The starting design was a 76-residue minibinder that laid two helices against a TonB C-terminal domain-containing protein from Sphingomonadaceae. Every structure and binding effect described here was predicted by computer, not measured.

Target sequence: MITAILLAAQLAGASPMPMPPQDWSALHPLPYSRDPDDGANLSSFVRAEVKAGRCNAATPSPQGYVLKVDLAVLVGAGGQPKRVVPRAIACPSVEQYAAGLVSSMARGNIAPGVADIDTWYRTSLTFSWSA

Starting design: QHEKLTEEEKEEILKAKRKQYYEIFKDLKKEVSKEEVIKQLGYHFEHLFYNILGDNITEEEKEKFKKEVYELLFNN

Modelled complex:
């Protein structure tokens, strides 16, 4: 019964949590206090998903391939991320991975004083690999 | 920040995610090291625990779930 309520909210597109605005161009960039670790090999999961045919969102580049994931981050009072929402690119596994990366990079790492009230910011991750 | 979940609702989410992670990683684990699989799973766990479940999951439950996923992937 209650599990069905959660699933029905997802199916109907309704959410009990705030959603980011449709237009992210007005959102300020998420202000990291320390530069995020670019992490060697962070792109390997994304490359594997594209190679397996589970994701068609990569585009060619002179160096190989690029895949960008845009994300909205809700930052609450106290400067902690409350919600990370990836923009859908028809690659659920890559979207989930990117959201987890941003959550990890942002926790305890948002510039002080920026979030007196719950505020949406934007950020992105760019994955790249050689052909 | 998330709606309070019943134990049944939480278990359905965890069951679904356990299956999903197995399906995602069953082939990848053949191509990269166990350490790399654990690292990449860590980011999926971060999304599940922080962005989906929030306060509905305890630290003890997180550790139990991670152990179950690792056993599913590496004891087969």
């Amino acid at each position: 019964m209650i599990t069905a309520i959660l699933l029905a909210a997802q199916l109907a597109g309704a959410s009990p949590m705030p959603m980011p605005p449709q237009d992210w161009s007005a959102l300020h960039p998420l202000p990291y206090s320390r530069d995020p670790d670019d992490g060697a090999n962070l792109s390997s999961f994304v490359r594997a998903e594209v190679k397996a045919g589970r994701c068609n969102a990569a585009t060619p580049s002179p160096q190989g391939y690029v895949l960008k994931v845009d994300l909205a981050v809700l930052v609450g009072a106290g400067g902690q991320p409350k919600r990370v929402v990836p923009r859908a690119i028809a690659c659920p596994s890559v979207e989930q991975y990117a959201a987890g990366l941003v959550s990890s990079m942002a926790r305890g790492n948002i510039a002080p004083g920026v979030a007196d009230i719950d505020t949406w910011y934007r950020t992105s991750l760019t994955f790249s690999w050689s052909a | 920040q998330h709606e309070k979940l019943t134990e049944e609702e939480k278990e359905e989410i965890l069951k679904a995610k356990r299956k999903q992670y197995y399906e995602i990683f069953k082939d990848l684990k053949k191509e990269v090291s166990k350490e790399e699989v654990i690292k990449q799973l860590g980011y999926h766990f971060e999304h599940l625990f922080y962005n989906i479940l929030g306060d509905n999951i305890t630290e003890e439950e997180k550790e139990k779930f991670k152990k179950e996923v690792y056993e599913l992937l590496f004891n087969n």

The binder's first helix set I24, F25 and L28 against target F45. Its second helix carried Q40, Y43, H44, E46, H47 and N51 across a surface running from target F45, over the helical stretch from Q96 to S104, to V84 on a strand. Near the binder's N terminus, E3 and E9 met target P16 and I2, respectively. Each step below was compared with the parent sequence, the best design up to that point.

## Step 1: E46L

Computed binding went down with E46L. The binder's glutamate had rested against target G100, S103 and S104 and formed a salt bridge with R107. Leucine cannot pair with a charge, which may explain why the variant had no reliably modelled placement. The substitution was dropped.

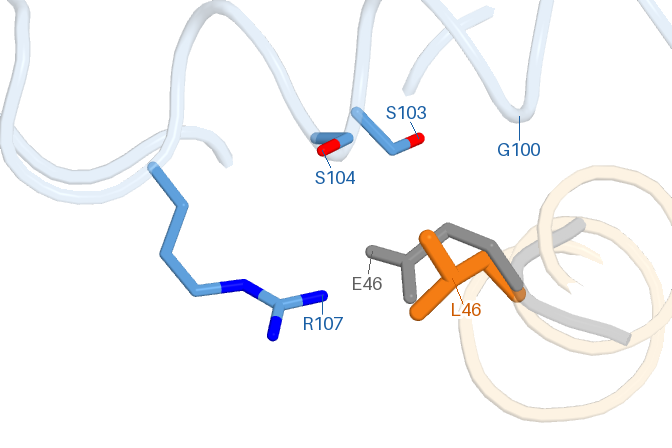
E46L beside target G100, S103, S104 and R107, with the old side chain gray, the new one orange and target residues blue. Only one of the repeated predictions is pictured each time, with dashes for its possible hydrogen bonds; the description keeps to bonds found in a majority of the models.

## Step 2: Y21N and L28W

Together, Y21N and L28W left computed binding about level. In the first helix, Y21 had only grazed target Q96, and asparagine found no lasting partner. Tryptophan kept the leucine's contact with target F45 and extended to A48. There was apparently room for the larger ring, but the pair brought no net benefit and was not kept.

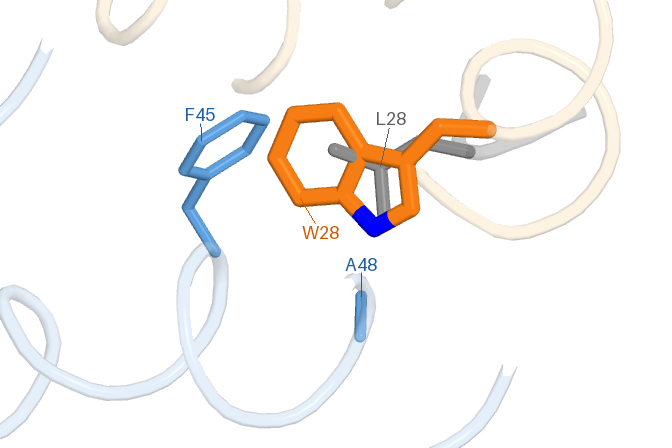
L28W with target F45 and A48.

## Step 3: Y43K

Y43K was computed to be unfavorable. The tyrosine had lain across target L42, Y97, G100, L101 and S104, a largely nonpolar patch, and the variant could not be placed with certainty. Bringing a charged amine into such surroundings was probably costly. The parent sequence was retained.

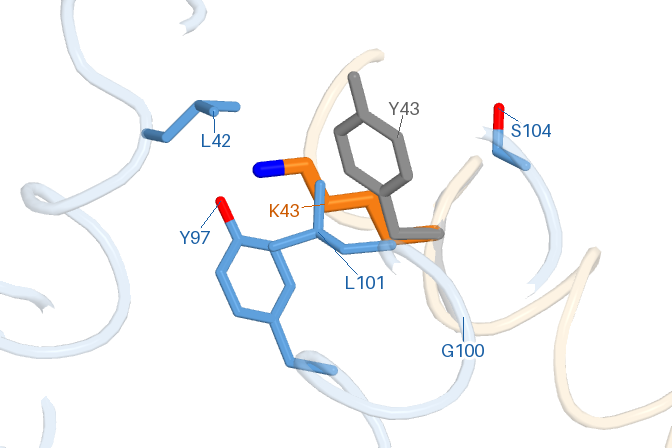
Y43K, with the variant laid onto the earlier design's pose, near target L42, Y97, G100, L101 and S104.

## Step 4: E9D and H44G

The combination of E9D and H44G was expected to hurt binding, and its position on the target was uncertain. Binder E9 had touched target I2, while H44 had leaned on the rings of target F45 and Y97. Aspartate shortens the reach, and glycine removes a side chain and tends to destabilize helices. Either could have contributed, and both were discarded.

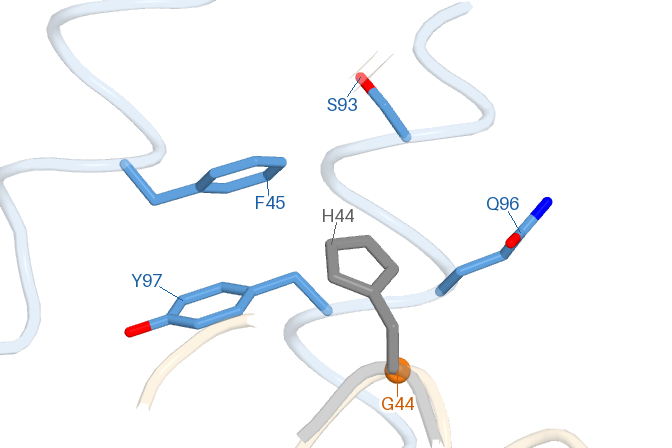
H44G with target F45, S93, Q96 and Y97.

## Step 5: E46G

E46G lowered computed binding. Glycine offered neither a charge for target R107 nor a side chain to cover G100, S103 and S104. As with leucine, no dependable bound arrangement emerged, consistent with a need for the salt bridge. Glutamate stayed.

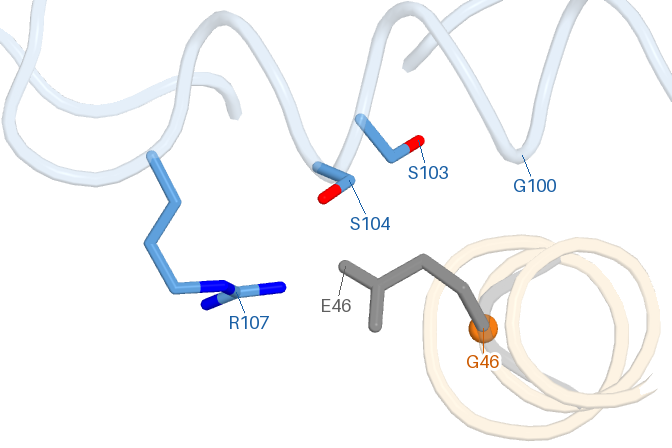
E46G with target G100, S103, S104 and R107.

## Step 6: H2F

With H2F, computed binding went up. The histidine, in the binder's N-terminal loop, had brushed target M17 and K82, and phenylalanine brushed only M17. A nonpolar ring is a reasonable neighbor for methionine, but such faint contact did not explain the gain. This variant became the parent sequence.

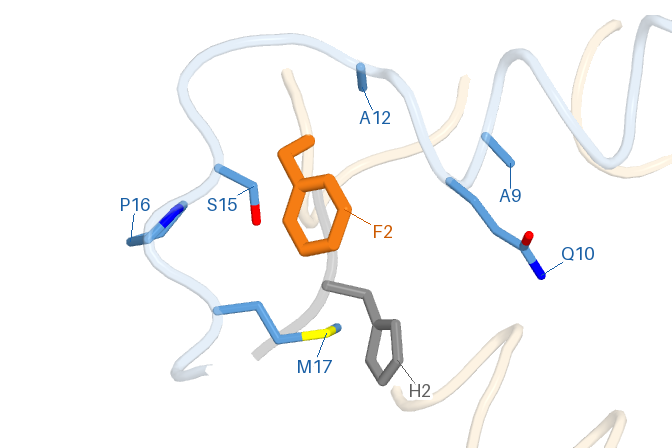
H2F, with the old binder laid onto the new pose, near target Q10, S15, P16 and M17.

## Step 7: E31V

E31V was computed to be unfavorable and was rejected. This first-helix glutamate had made only glancing contact with target R47 and K51, yet the valine variant had no well-defined placement. Lost attraction to those positive charges, or valine's weaker preference for helices, might have been responsible.

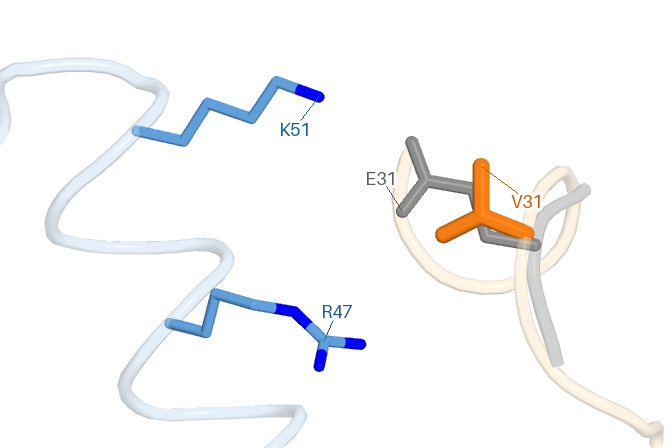
E31V with target R47 and K51.

## Step 8: I52Y

I52Y made little difference to computed binding. Isoleucine and tyrosine alike only skimmed target Q10 from the binder's second helix, so the added ring seemed to have little to work with. The parent sequence stood.

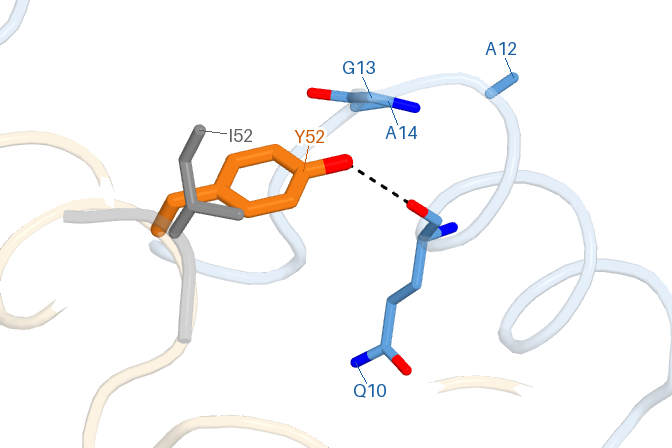
I52Y with target Q10, A12, G13 and A14.

## Step 9: E46Q

Computed binding fell with E46Q. Glutamine still touched target G100 and hydrogen-bonded to R107, but the salt bridge and the packing against S103 and S104 were gone. Because glutamine is nearly the shape of glutamate, this was the clearest suggestion that the negative charge itself mattered. E46 was kept.

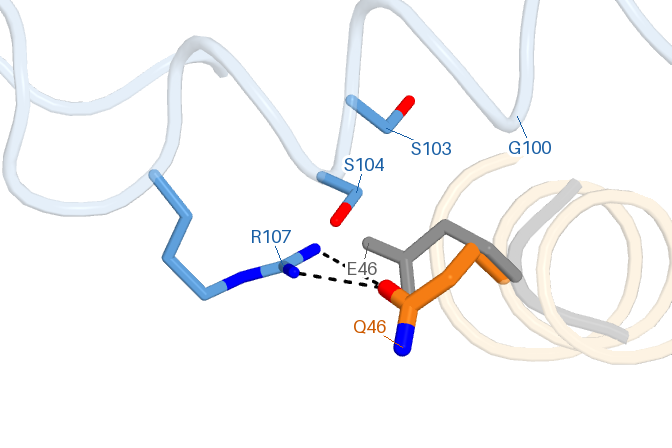
E46Q with target G100, S103, S104 and R107.

## Step 10: Q40P

Q40P raised computed binding by a large margin. Glutamine had hydrogen-bonded to target S44 and the backbone of F45 while lying against F45 and Y97. Proline gave up those bonds but kept both aromatic neighbors. Elsewhere, binder E3, I24 and Y50 gained contact with target P16, S93 and R107, respectively, while Y43 left target L42.

Proline often disrupts helices, but here its compact, nonpolar ring may have let the binder settle more closely against the aromatic surface. The substitution entered the parent sequence.

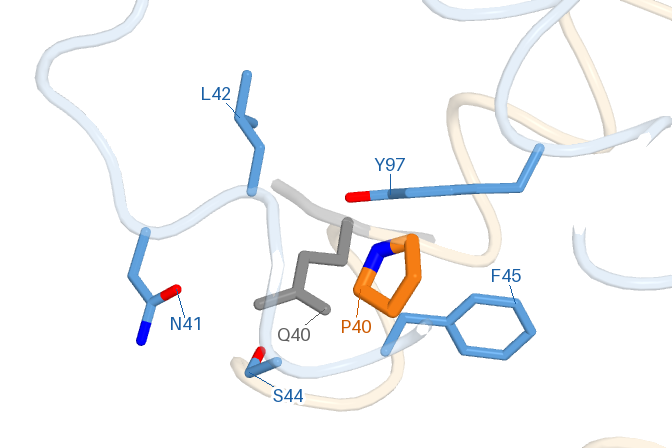
Q40P with target N41, L42, S44, F45 and Y97.

## Step 11: E3N and H44F

E3N with H44F was expected to help binding. Asparagine preserved the loop's contact with target P16 and added hydrogen bonding to its backbone, including a link between the two main chains. Phenylalanine kept the histidine's contacts with target F45, S93 and Y97 and also reached Q96, plausibly suiting the aromatic surroundings better. Neither substitution was tested alone, so the credit could not be divided. Both were carried forward.

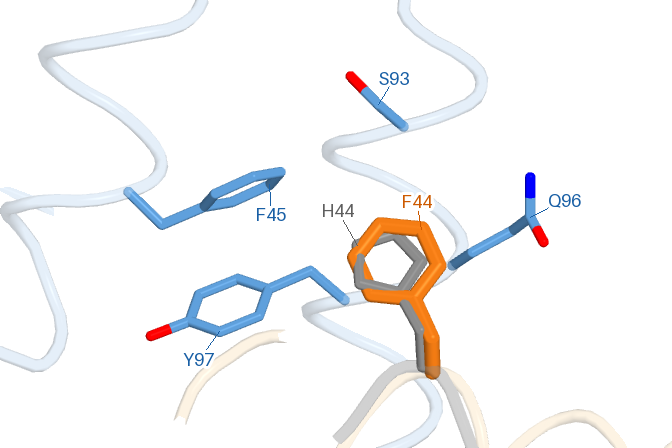
H44F with target F45, S93, Q96 and Y97.

## Step 12: F2Y and F44W

Computed binding dropped when F2Y was combined with F44W. Binder F2 by now rested on target M17, whereas tyrosine lay on P18. Tryptophan retained the phenylalanine's contacts with target F45, S93, Q96 and Y97 and added a hydrogen bond to the S93 backbone. The contacts gave no clear reason for the decline, and both phenylalanines stayed.

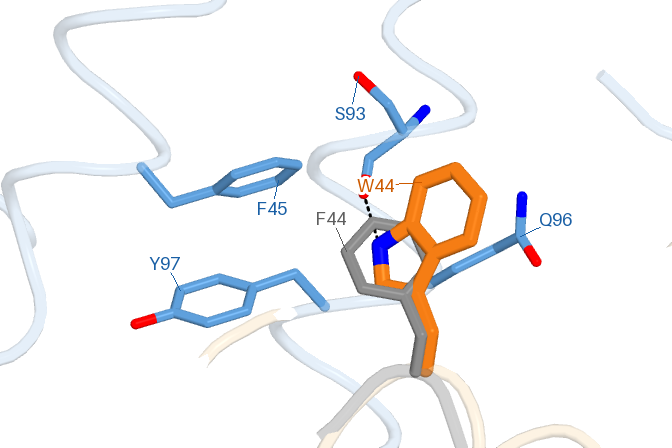
F44W with target F45, S93, Q96 and Y97.

## Step 13: F2V and N51I

The pair F2V and N51I was computed to be roughly neutral. Valine lost the contact with target M17. Binder N51 had hydrogen-bonded to target R83, V84 and S103, and isoleucine replaced these bonds with packing against P81, R83, V84 and S103.

The binder also shifted. Among other changes, its E31 gained a salt bridge to target R54, while its K17 lost a hydrogen bond to target Q96. Gains and losses may have cancelled, and the parent sequence was unchanged.

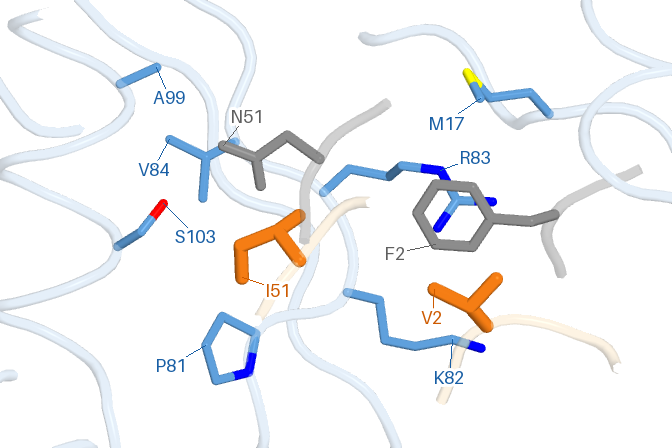
N51I and F2V with target M17, P81, R83, V84 and S103.

## Step 14: Q20F and N51Y

Q20F together with N51Y was expected to hurt binding. Phenylalanine turned a marginal contact with target Q96 into packing on P92, S93 and Q96. Tyrosine lay along target R83, V84 and V85 without the asparagine's hydrogen bonds, and binder Y50 moved off target R107. The rings may have disturbed the fit, though neither could be singled out. The pair was set aside.

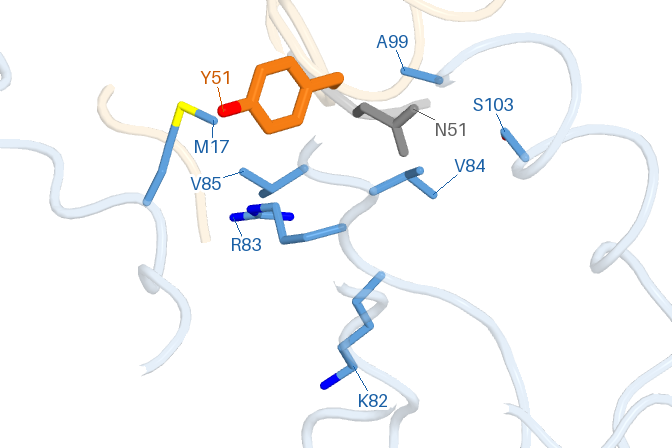
N51Y with target R83, V84, V85 and S103.

## Step 15: D27Y

Computed binding held about steady with D27Y. The first-helix aspartate had been at the fringe of target R54, and tyrosine made no persistent contact. The position appeared to contribute little, and the substitution was not adopted.

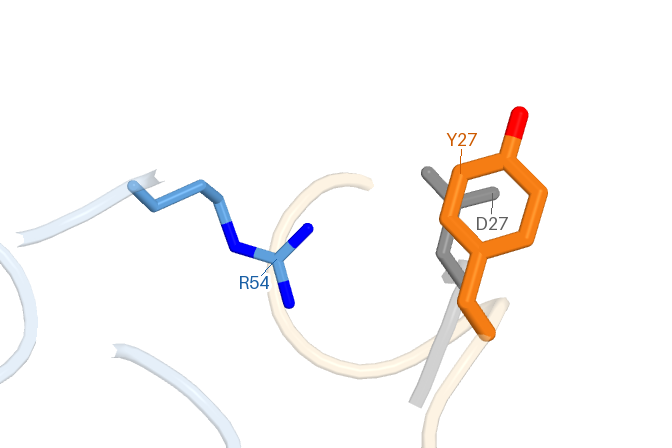
D27Y with target R54.

## Step 16: Y43A

Y43A left computed binding essentially unchanged. Alanine still met target Y97, G100 and L101, losing only S104. The ring therefore seemed dispensable in this parent sequence, which suggested that the earlier lysine had suffered from its charge more than from the missing ring. With no gain, tyrosine remained.

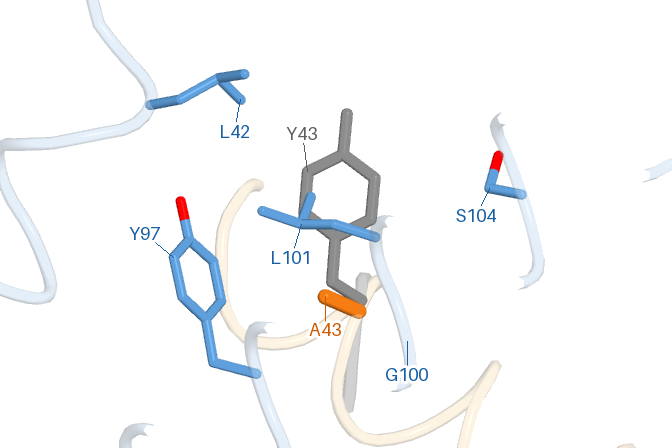
Y43A with target L42, Y97, G100, L101 and S104.

## Step 17: F2E and K39Q

F2E and K39Q had little joint effect on computed binding. Glutamate did not maintain the contact with target M17. In the second helix, glutamine lost the lysine's hydrogen bond to the target A40 backbone and only skirted N41 and L42. Neither interaction looked essential here, and neither substitution was kept.

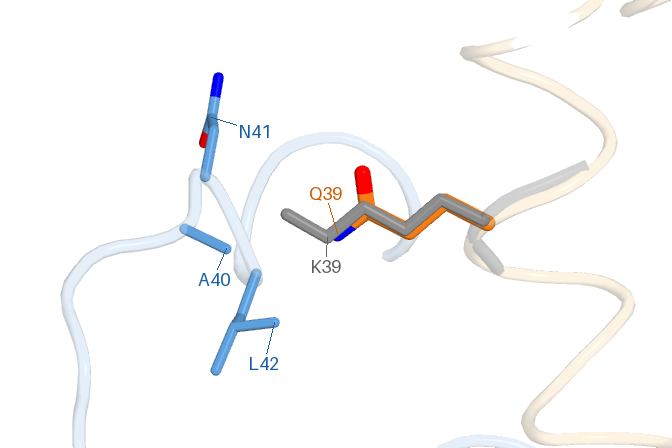
K39Q with target A40, N41 and L42.

## The final design

The best design was that of step 11, carrying H2F, E3N, Q40P and H44F. Its computed binding was far above that of the starting design, and its interface was predicted with confidence.

Final design: QFNKLTEEEKEEILKAKRKQYYEIFKDLKKEVSKEEVIKPLGYFFEHLFYNILGDNITEEEKEKFKKEVYELLFNN

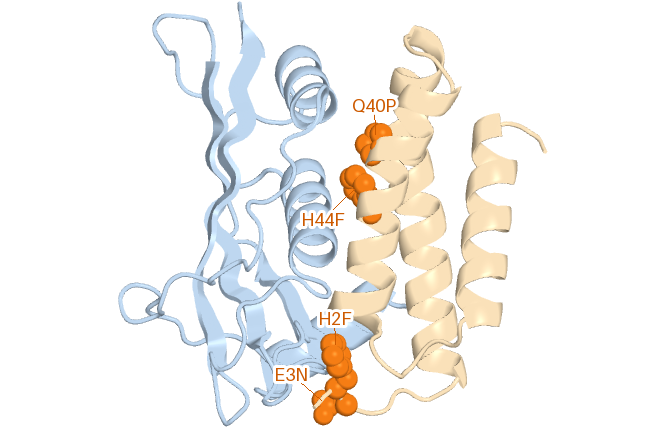
The final complex, with the target pale blue, the binder pale orange and side chains that differ from the start as orange spheres.

The predictions favored nonpolar cover for target F45 and Y97, supplied by the binder's I24, F25 and L28, a compact proline at 40 and phenylalanine at 44. Binder position 43 accepted tyrosine or alanine, and position 46 called for glutamate facing target R107. At the margins, they favored phenylalanine at binder position 2, although later pairs lost it without net cost, and asparagine at 3 in company with F44. Binder N51 supplied hydrogen bonds around target V84, but isoleucine was tolerated there alongside F2V.

The predictions argued against removing the charge at binder position 46, placing lysine at 43 or putting valine at 31. Glycine or tryptophan at 44 and tyrosine at 51 also warranted caution, though each was tested only in a pair. Larger rings at 27, 28 and 52 brought no predicted advantage in the variants tried.